Biochemist: The target is the ApaG domain of human F-box only protein 3: VATTGDITVSVSTSFLPELSSVHPPHYFFTYRIRIEMSKDALPEKACQLDSRYWRITNAKGDVEEVQGPGVVGEFPIISPGRVYEYTSCTTFSTTSGYMEGYYTFHFLYFKDKIFNVAIPRFHMACPTFRV

The starting nanobody, numbered sequentially along its chain, is: EVQLVESGGGLVQPGGSLRLSCAASGFTSSFVFGIHWVRRAPGKGEELVARLHPIAGKTYYADSVKGRFTISADISKNTAYLQMNSLRVEDTAVYYCARLSPNAPDGAGISELAHWGQGTLVTVSS

Modelled complex:
Amino acid sequence: VATTGDITVSVSTSFLPELSSVHPPHYFFTYRIRIEMSKDALPEKACQLDSRYWRITNAKGDVEEVQGPGVVGEFPIISPGRVYEYTSCTTFSTTSGYMEGYYTFHFLYFKDKIFNVAIPRFHMACPTFRV
Amino acid sequence: EVQLVESGGGLVQPGGSLRLSCAASGFTSSFVFGIHWVRRAPGKGEELVARLHPIAGKTYYADSVKGRFTISADISKNTAYLQMNSLRVEDTAVYYCARLSPNAPDGAGISELAHWGQGTLVTVSS
């Protein structure tokens, strides 16, 4: 969970063994992201998501960076008391890794004003080697 | 590595139907990242026709095909489909299936596609 101004980003993850393989190593994970604005925020804080940035690190320390428009093809508007959720996925060639980054937003009523909202680092690990 | 193979193209009269298939091999579960159908008409650029993101549960259709085309996927068979109904002459194009790069999480744009098939020709004429 991370809060930037009036916006809170929460993440949950799941390992998908049915879509994963060991040979070749491809470990699939889903993540569900919740983006919400405090109901106490001023109405002029309403904003729209423009882009995402990800820094993705596997257990070997390999880093990949991703920059792109929207999230899963959408550009959600976030306003006081609103919640937006989406589910997406990633893979690692290692049994664990983590993701972190930020979304870039603009204010609806001040469209030339942009800001970043932190995505908290979240870890994903295959549980099969801990049994 | 990943190979995408389109099939189901051919010659059809206006008003007819075709079902395109896209089979993935070499890298199973390829369509979990999303699948796109893109077409290129003669002398034209690429047009995103339809997109399916199975994990997010999102679909997209170009305005030119809404109500006529339906995208679907069978993840267990690693195959995606494009059902094309009420075909028009302007639908004549080479149709490609493509999937999102594994290195583009949350992506959906045509510029974020990494693996493309060889294409299948659809010709709509009387």

Structural biologist: All structures and binding effects here are computed, not measured.

Biochemist: The first candidate is S29Y/I55F. Binder Ser29 in CDR1 touches target Leu19, and Ile55 in CDR2 lies against target strand residues Thr87, Ser88 and Cys89. Does the pair strengthen or weaken the complex?

Structural biologist: Neither, by prediction, so the starting design remains our reference, the best so far. The tyrosine still meets target Leu19, while the phenylalanine keeps Cys89 but otherwise turns to Leu16, Leu19 and Thr30. The exchanged contacts may roughly cancel.

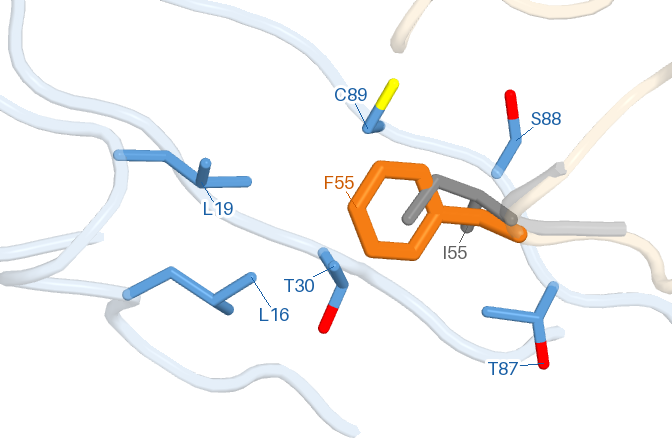
I55F near target Leu16, Leu19, Thr30 and Cys89, with the old side chain gray, the new orange and target residues blue. Each close-up shows one of several predicted models, with close polar atoms joined by dashes; the text follows the consensus of the predictions, so the two can differ.

Biochemist: I55K/A56M changes that isoleucine and binder Ala56, which touches target Val72. Which way does binding move?

Structural biologist: Predicted binding stays level, and the reference stands. The lysine retains only target Thr87, and the methionine meets Tyr86. New contacts from binder Phe27 and Phe33 may offset the lost packing.

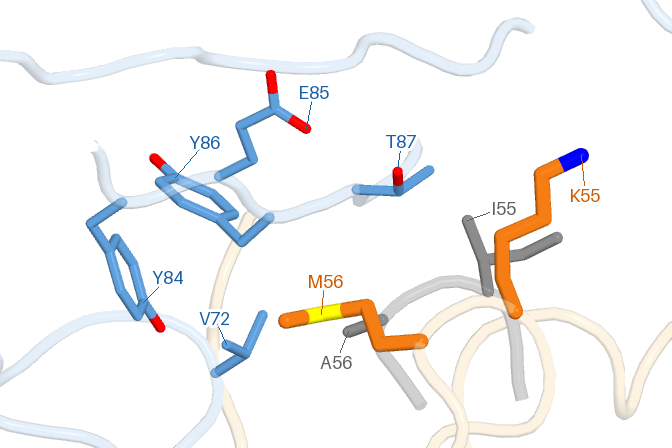
I55K/A56M near target Val72, Tyr86 and Thr87, with the old binder overlaid on the new pose.

Biochemist: Binder Val32 rests against target Leu19 and Phe28, and binder Lys58 forms a salt bridge with target Glu74. Is V32F/K58R less sticky?

Structural biologist: No, about equally sticky in the model, so it is set aside. The phenylalanine has the same partners. The arginine preserves the bridge and adds hydrogen bonds to target Tyr84 and the Glu85 backbone. Both retain the original chemistry, which may explain the tie.

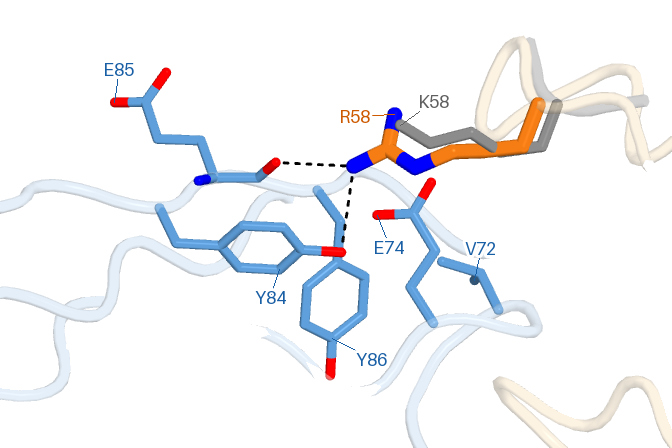
K58R near target Glu74, Tyr84 and Glu85.

Biochemist: Binder Phe33 contacts target Phe28, Cys89 and Thr91. In CDR3, Pro105 touches target Ile56, Val66 and Met99, and its backbone hydrogen-bonds to Arg52. Does F33M/P105W impair binding?

Structural biologist: No, predicted binding is intact, though no better than the reference. The methionine meets target Leu19 and Phe28, while the tryptophan covers Phe28, Cys89, Thr90 and Thr91, perhaps standing in for the lost aromatic ring.

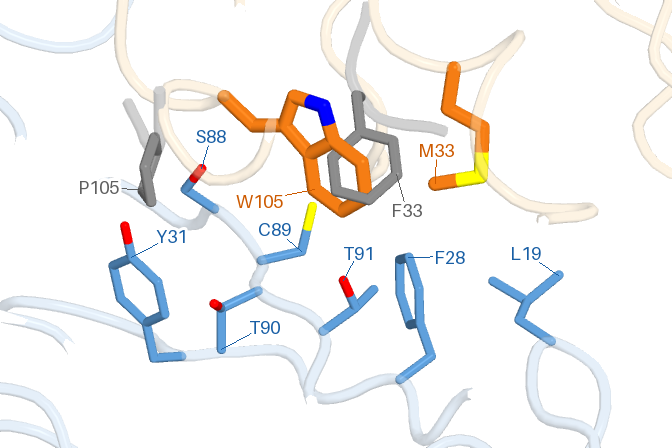
F33M/P105W near target Leu19, Phe28, Cys89 and Thr91.

Biochemist: Binder Arg51 only grazes target Val72 and Gly73, and binder Glu112 has a salt bridge to target Arg52. Does R51T/E112V strengthen or weaken the complex?

Structural biologist: It weakens the modelled complex and is dropped. The threonine finds no lasting partner, the valine meets target Pro69, and the binder shifts. Losing the salt bridge is a plausible cause, but either mutation could contribute.

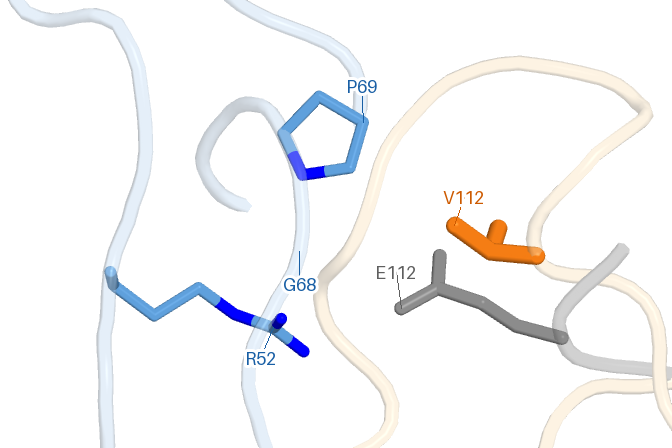
E112V near target Arg52, Gly68 and Pro69.

Biochemist: S29Y/A104G changes the serine beside target Leu19 and binder Ala104, which skims target Arg52 and Val66. In which direction does binding go?

Structural biologist: Neither up nor down in the prediction, so the reference holds. The tyrosine keeps target Leu19, and the glycine remains peripheral. A larger side chain at position 29 again seems to add little.

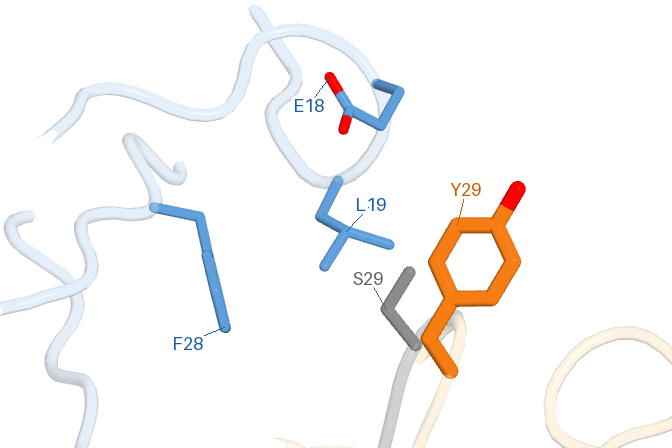
S29Y near target Glu18, Leu19 and Phe28.

Biochemist: Binder Asn103 lightly brushes target Glu64 and Val66, and neighboring Ala104 is similarly loose. Does N103R/A104N make the binder less sticky?

Structural biologist: No, it is predicted to be stickier and becomes the reference. Binder Arg103 forms a salt bridge with target Glu64, and binder Asn104 hydrogen-bonds to target Arg52. Longer, complementary side chains probably engage these charges better, though I cannot divide the credit.

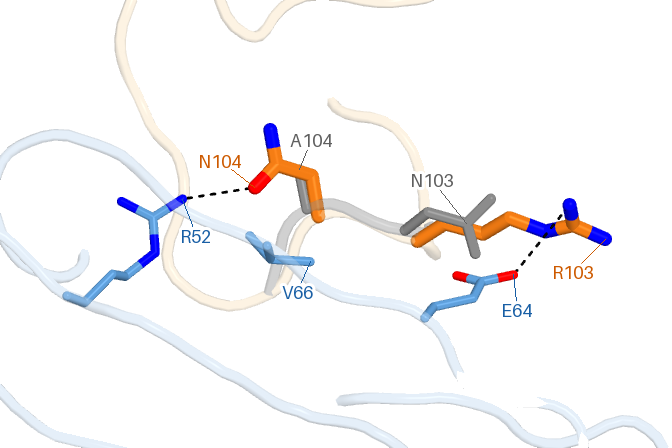
N103R/A104N near target Arg52, Glu64 and Val66.

Biochemist: V32Y/D106W replaces the valine against target Leu19 and Phe28, plus binder Asp106. That aspartate hydrogen-bonds to target Tyr31, Trp54, Tyr86 and Ser88, and pairs backbones with Val72. Is binding impaired?

Structural biologist: Yes, predicted binding is severely impaired, and the candidate is discarded. No reliable pose emerges, so its contacts are unknown. I suspect bulky tryptophan cannot replace the aspartate's polar network, since an aromatic residue was tolerated earlier at position 32.

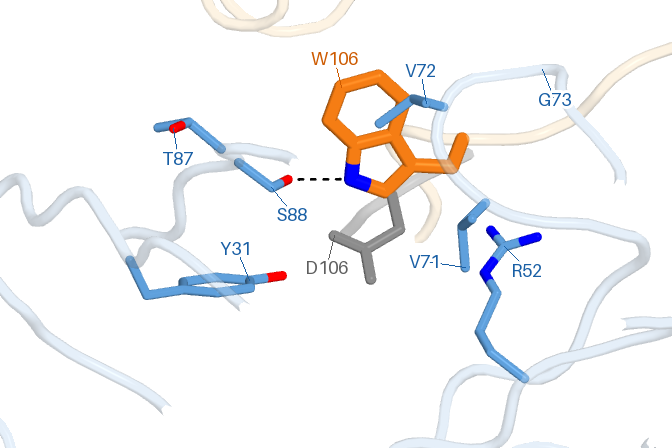
D106W with target Tyr31, Arg52, Val72 and Ser88.

Biochemist: R103T/N104G replaces the binder's partners for target Glu64 and Arg52. Is the complex stronger or weaker?

Structural biologist: Much weaker, as computed, so the reference stays. The threonine hydrogen-bonds to target Glu64 without pairing charges, and the glycine hardly reaches Arg52. Losing the salt bridge and the asparagine's hydrogen bond together probably contributes.

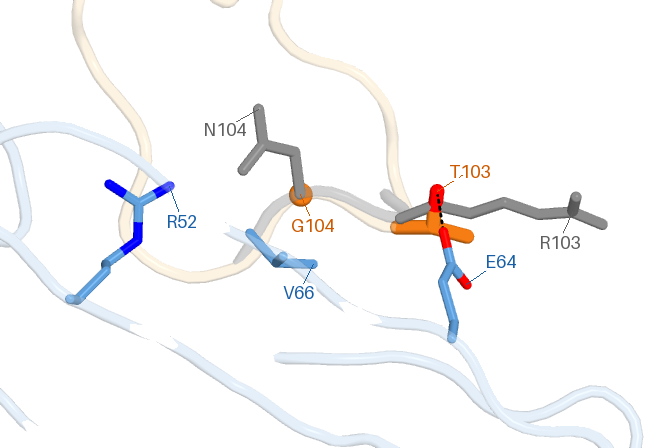
R103T/N104G near target Arg52, Glu64 and Val66.

Biochemist: In this reference, binder Arg51 hydrogen-bonds to the backbone of target Gly73, and binder Asn104 to target Arg52. Which way does R51N/N104D move binding?

Structural biologist: Downward, by prediction, so neither mutation is kept. The aspartate gains a salt bridge with target Arg52, but binder Asn51 loses touch, and binder Pro105 gives up its backbone bond and some packing. Those losses may outweigh the new charge pair.

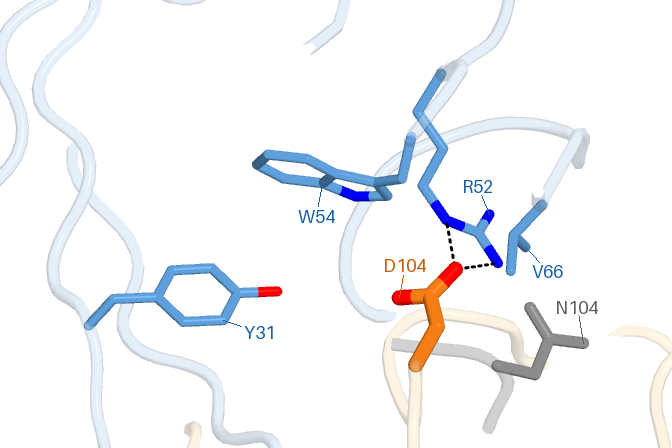
N104D near target Arg52, Trp54 and Val66.

Biochemist: Binder Ile55 now lies across target Thr30, Thr87, Ser88 and Cys89. With I55L alone, is the binder less sticky?

Structural biologist: Yes, less sticky in the model, so isoleucine stays. Leucine retains only target Cys89. The two are equally large and hydrophobic, so the position of the branch probably matters against these strands.

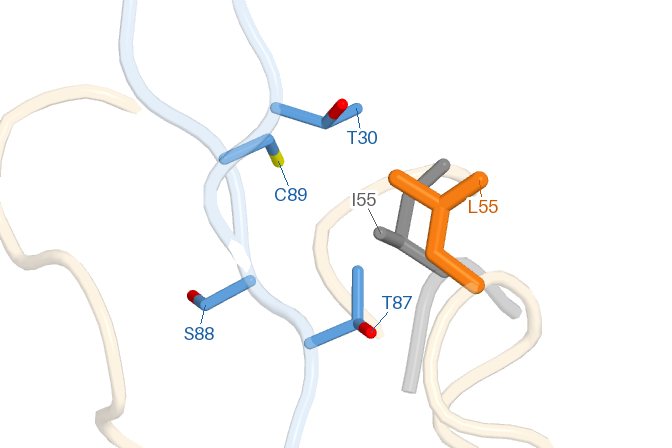
I55L near target Thr30, Thr87, Ser88 and Cys89.

Biochemist: R51Q/A56L changes the arginine bonded to target Gly73 and the alanine against target Val72. Does it impair binding?

Structural biologist: Yes, computed binding suffers, and the reference is unchanged. The glutamine makes no stable contact, the leucine meets target Thr87, and binder Lys58 loses its bridge to target Glu74. Either mutation might unsettle CDR2 against this target loop.

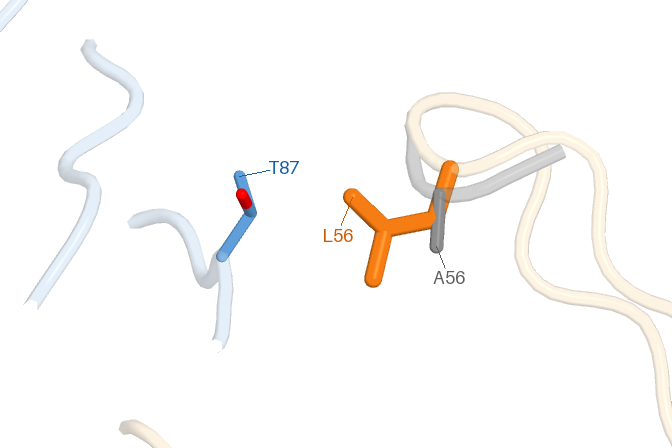
A56L near target Thr87, with the old binder overlaid on the new pose.

Biochemist: Binder Ala56 and Ala108 both touch target Val72. Does A56S/A108W strengthen or weaken the complex?

Structural biologist: It is predicted to weaken it, so both alanines remain. The tryptophan reaches target Val72 and Gly73, while the serine leaves Val72 and just brushes Thr87. Lost nonpolar contact or awkward bulk could be responsible, but the contacts don't settle it.

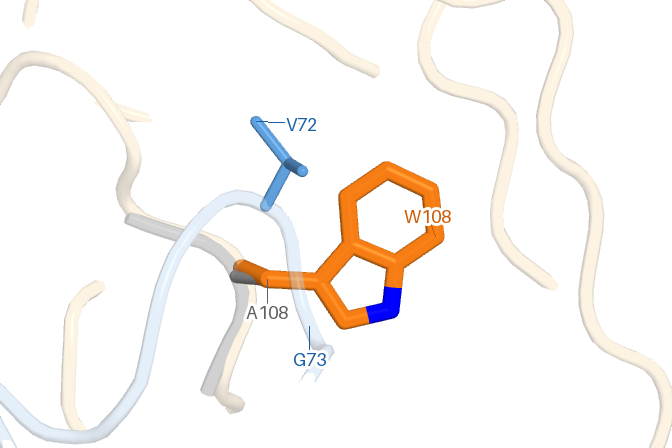
A108W near target Val72 and Gly73.

Biochemist: V32I/P105A alters the valine on target Leu19 and Phe28, and the proline contacting target Arg52, Ile56, Val66 and Met99. What is the direction of any change?

Structural biologist: Sharply upward in predicted binding, making this the reference. The isoleucine keeps the valine's partners, and the alanine meets target Cys89. Binder Arg103 adds contact with target Ile56 and a hydrogen bond to Thr91, and binder Asn104 reaches target Val66, although binder Asp106 loses some packing. Removing the rigid proline may let CDR3 settle better, but the larger isoleucine could also help.

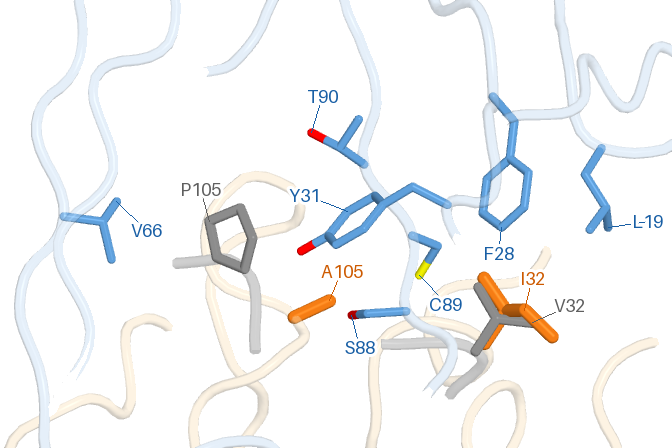
V32I/P105A near target Leu19, Phe28, Val66 and Cys89.

Biochemist: Here binder Ile55 touches target Phe28 as well as Thr30, Thr87, Ser88 and Cys89. Does I55L impair binding in this setting?

Structural biologist: Yes, modelled binding falls again, and isoleucine is retained. Leucine misses target Phe28, and binder Ile32 loses target Leu19. That again suggests a poorer fit of shape.

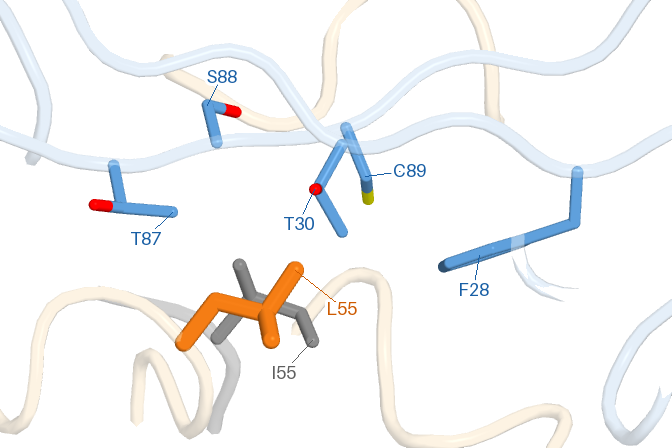
I55L near target Phe28, Thr30, Thr87 and Cys89.

Biochemist: Binder Gly109 in CDR3 has no consistent target contact. Does G109N strengthen or weaken the complex?

Structural biologist: It slightly strengthens the predicted complex and is carried forward. The asparagine rests against target Pro69, probably adding a little contact surface where glycine offers no side chain.

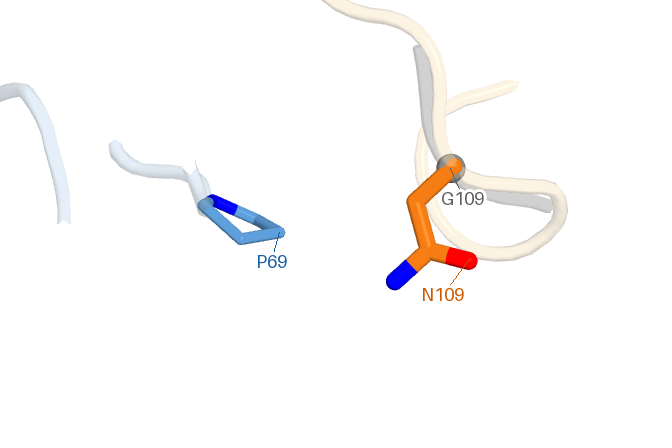
G109N near target Pro69.

Biochemist: Which design is best overall?

Structural biologist: The one carrying V32I/N103R/A104N/P105A/G109N, which has a confidently modelled interface and is predicted to bind far better than the start: EVQLVESGGGLVQPGGSLRLSCAASGFTSSFIFGIHWVRRAPGKGEELVARLHPIAGKTYYADSVKGRFTISADISKNTAYLQMNSLRVEDTAVYYCARLSPRNADGANISELAHWGQGTLVTVSS

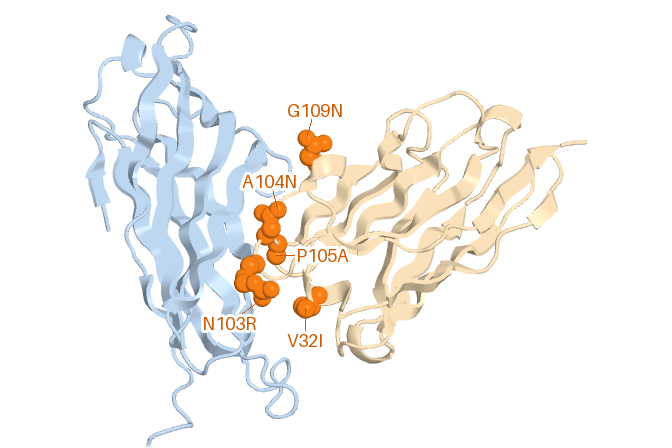
The whole final complex, with the target pale blue, the binder pale orange and side chains that differ from the start as orange spheres.

Biochemist: So what does this target want from a binder?

Structural biologist: The predictions favor hydrophobic side chains, binder Ile32, Phe33 and Ile55, over the target patch around Leu19, Phe28 and Cys89, with small Ala56 in CDR2 against target Val72.

They also favor matched polar chemistry. Binder Lys58 and Arg103 pair with target Glu74 and Glu64, respectively. Binder Asn104, Asp106 and Glu112 surround target Arg52, with the aspartate also hydrogen-bonding to target Tyr31 and Trp54. In CDR3, small Ala105 does well together with Ile32 in CDR1, and Asn109 adds a little.

They argue against leucine at binder position 55. More tentatively, since these mutations come in pairs, avoid bulk at 106 or 108, stripping back 103 and 104, and replacing binder Arg51 or Glu112.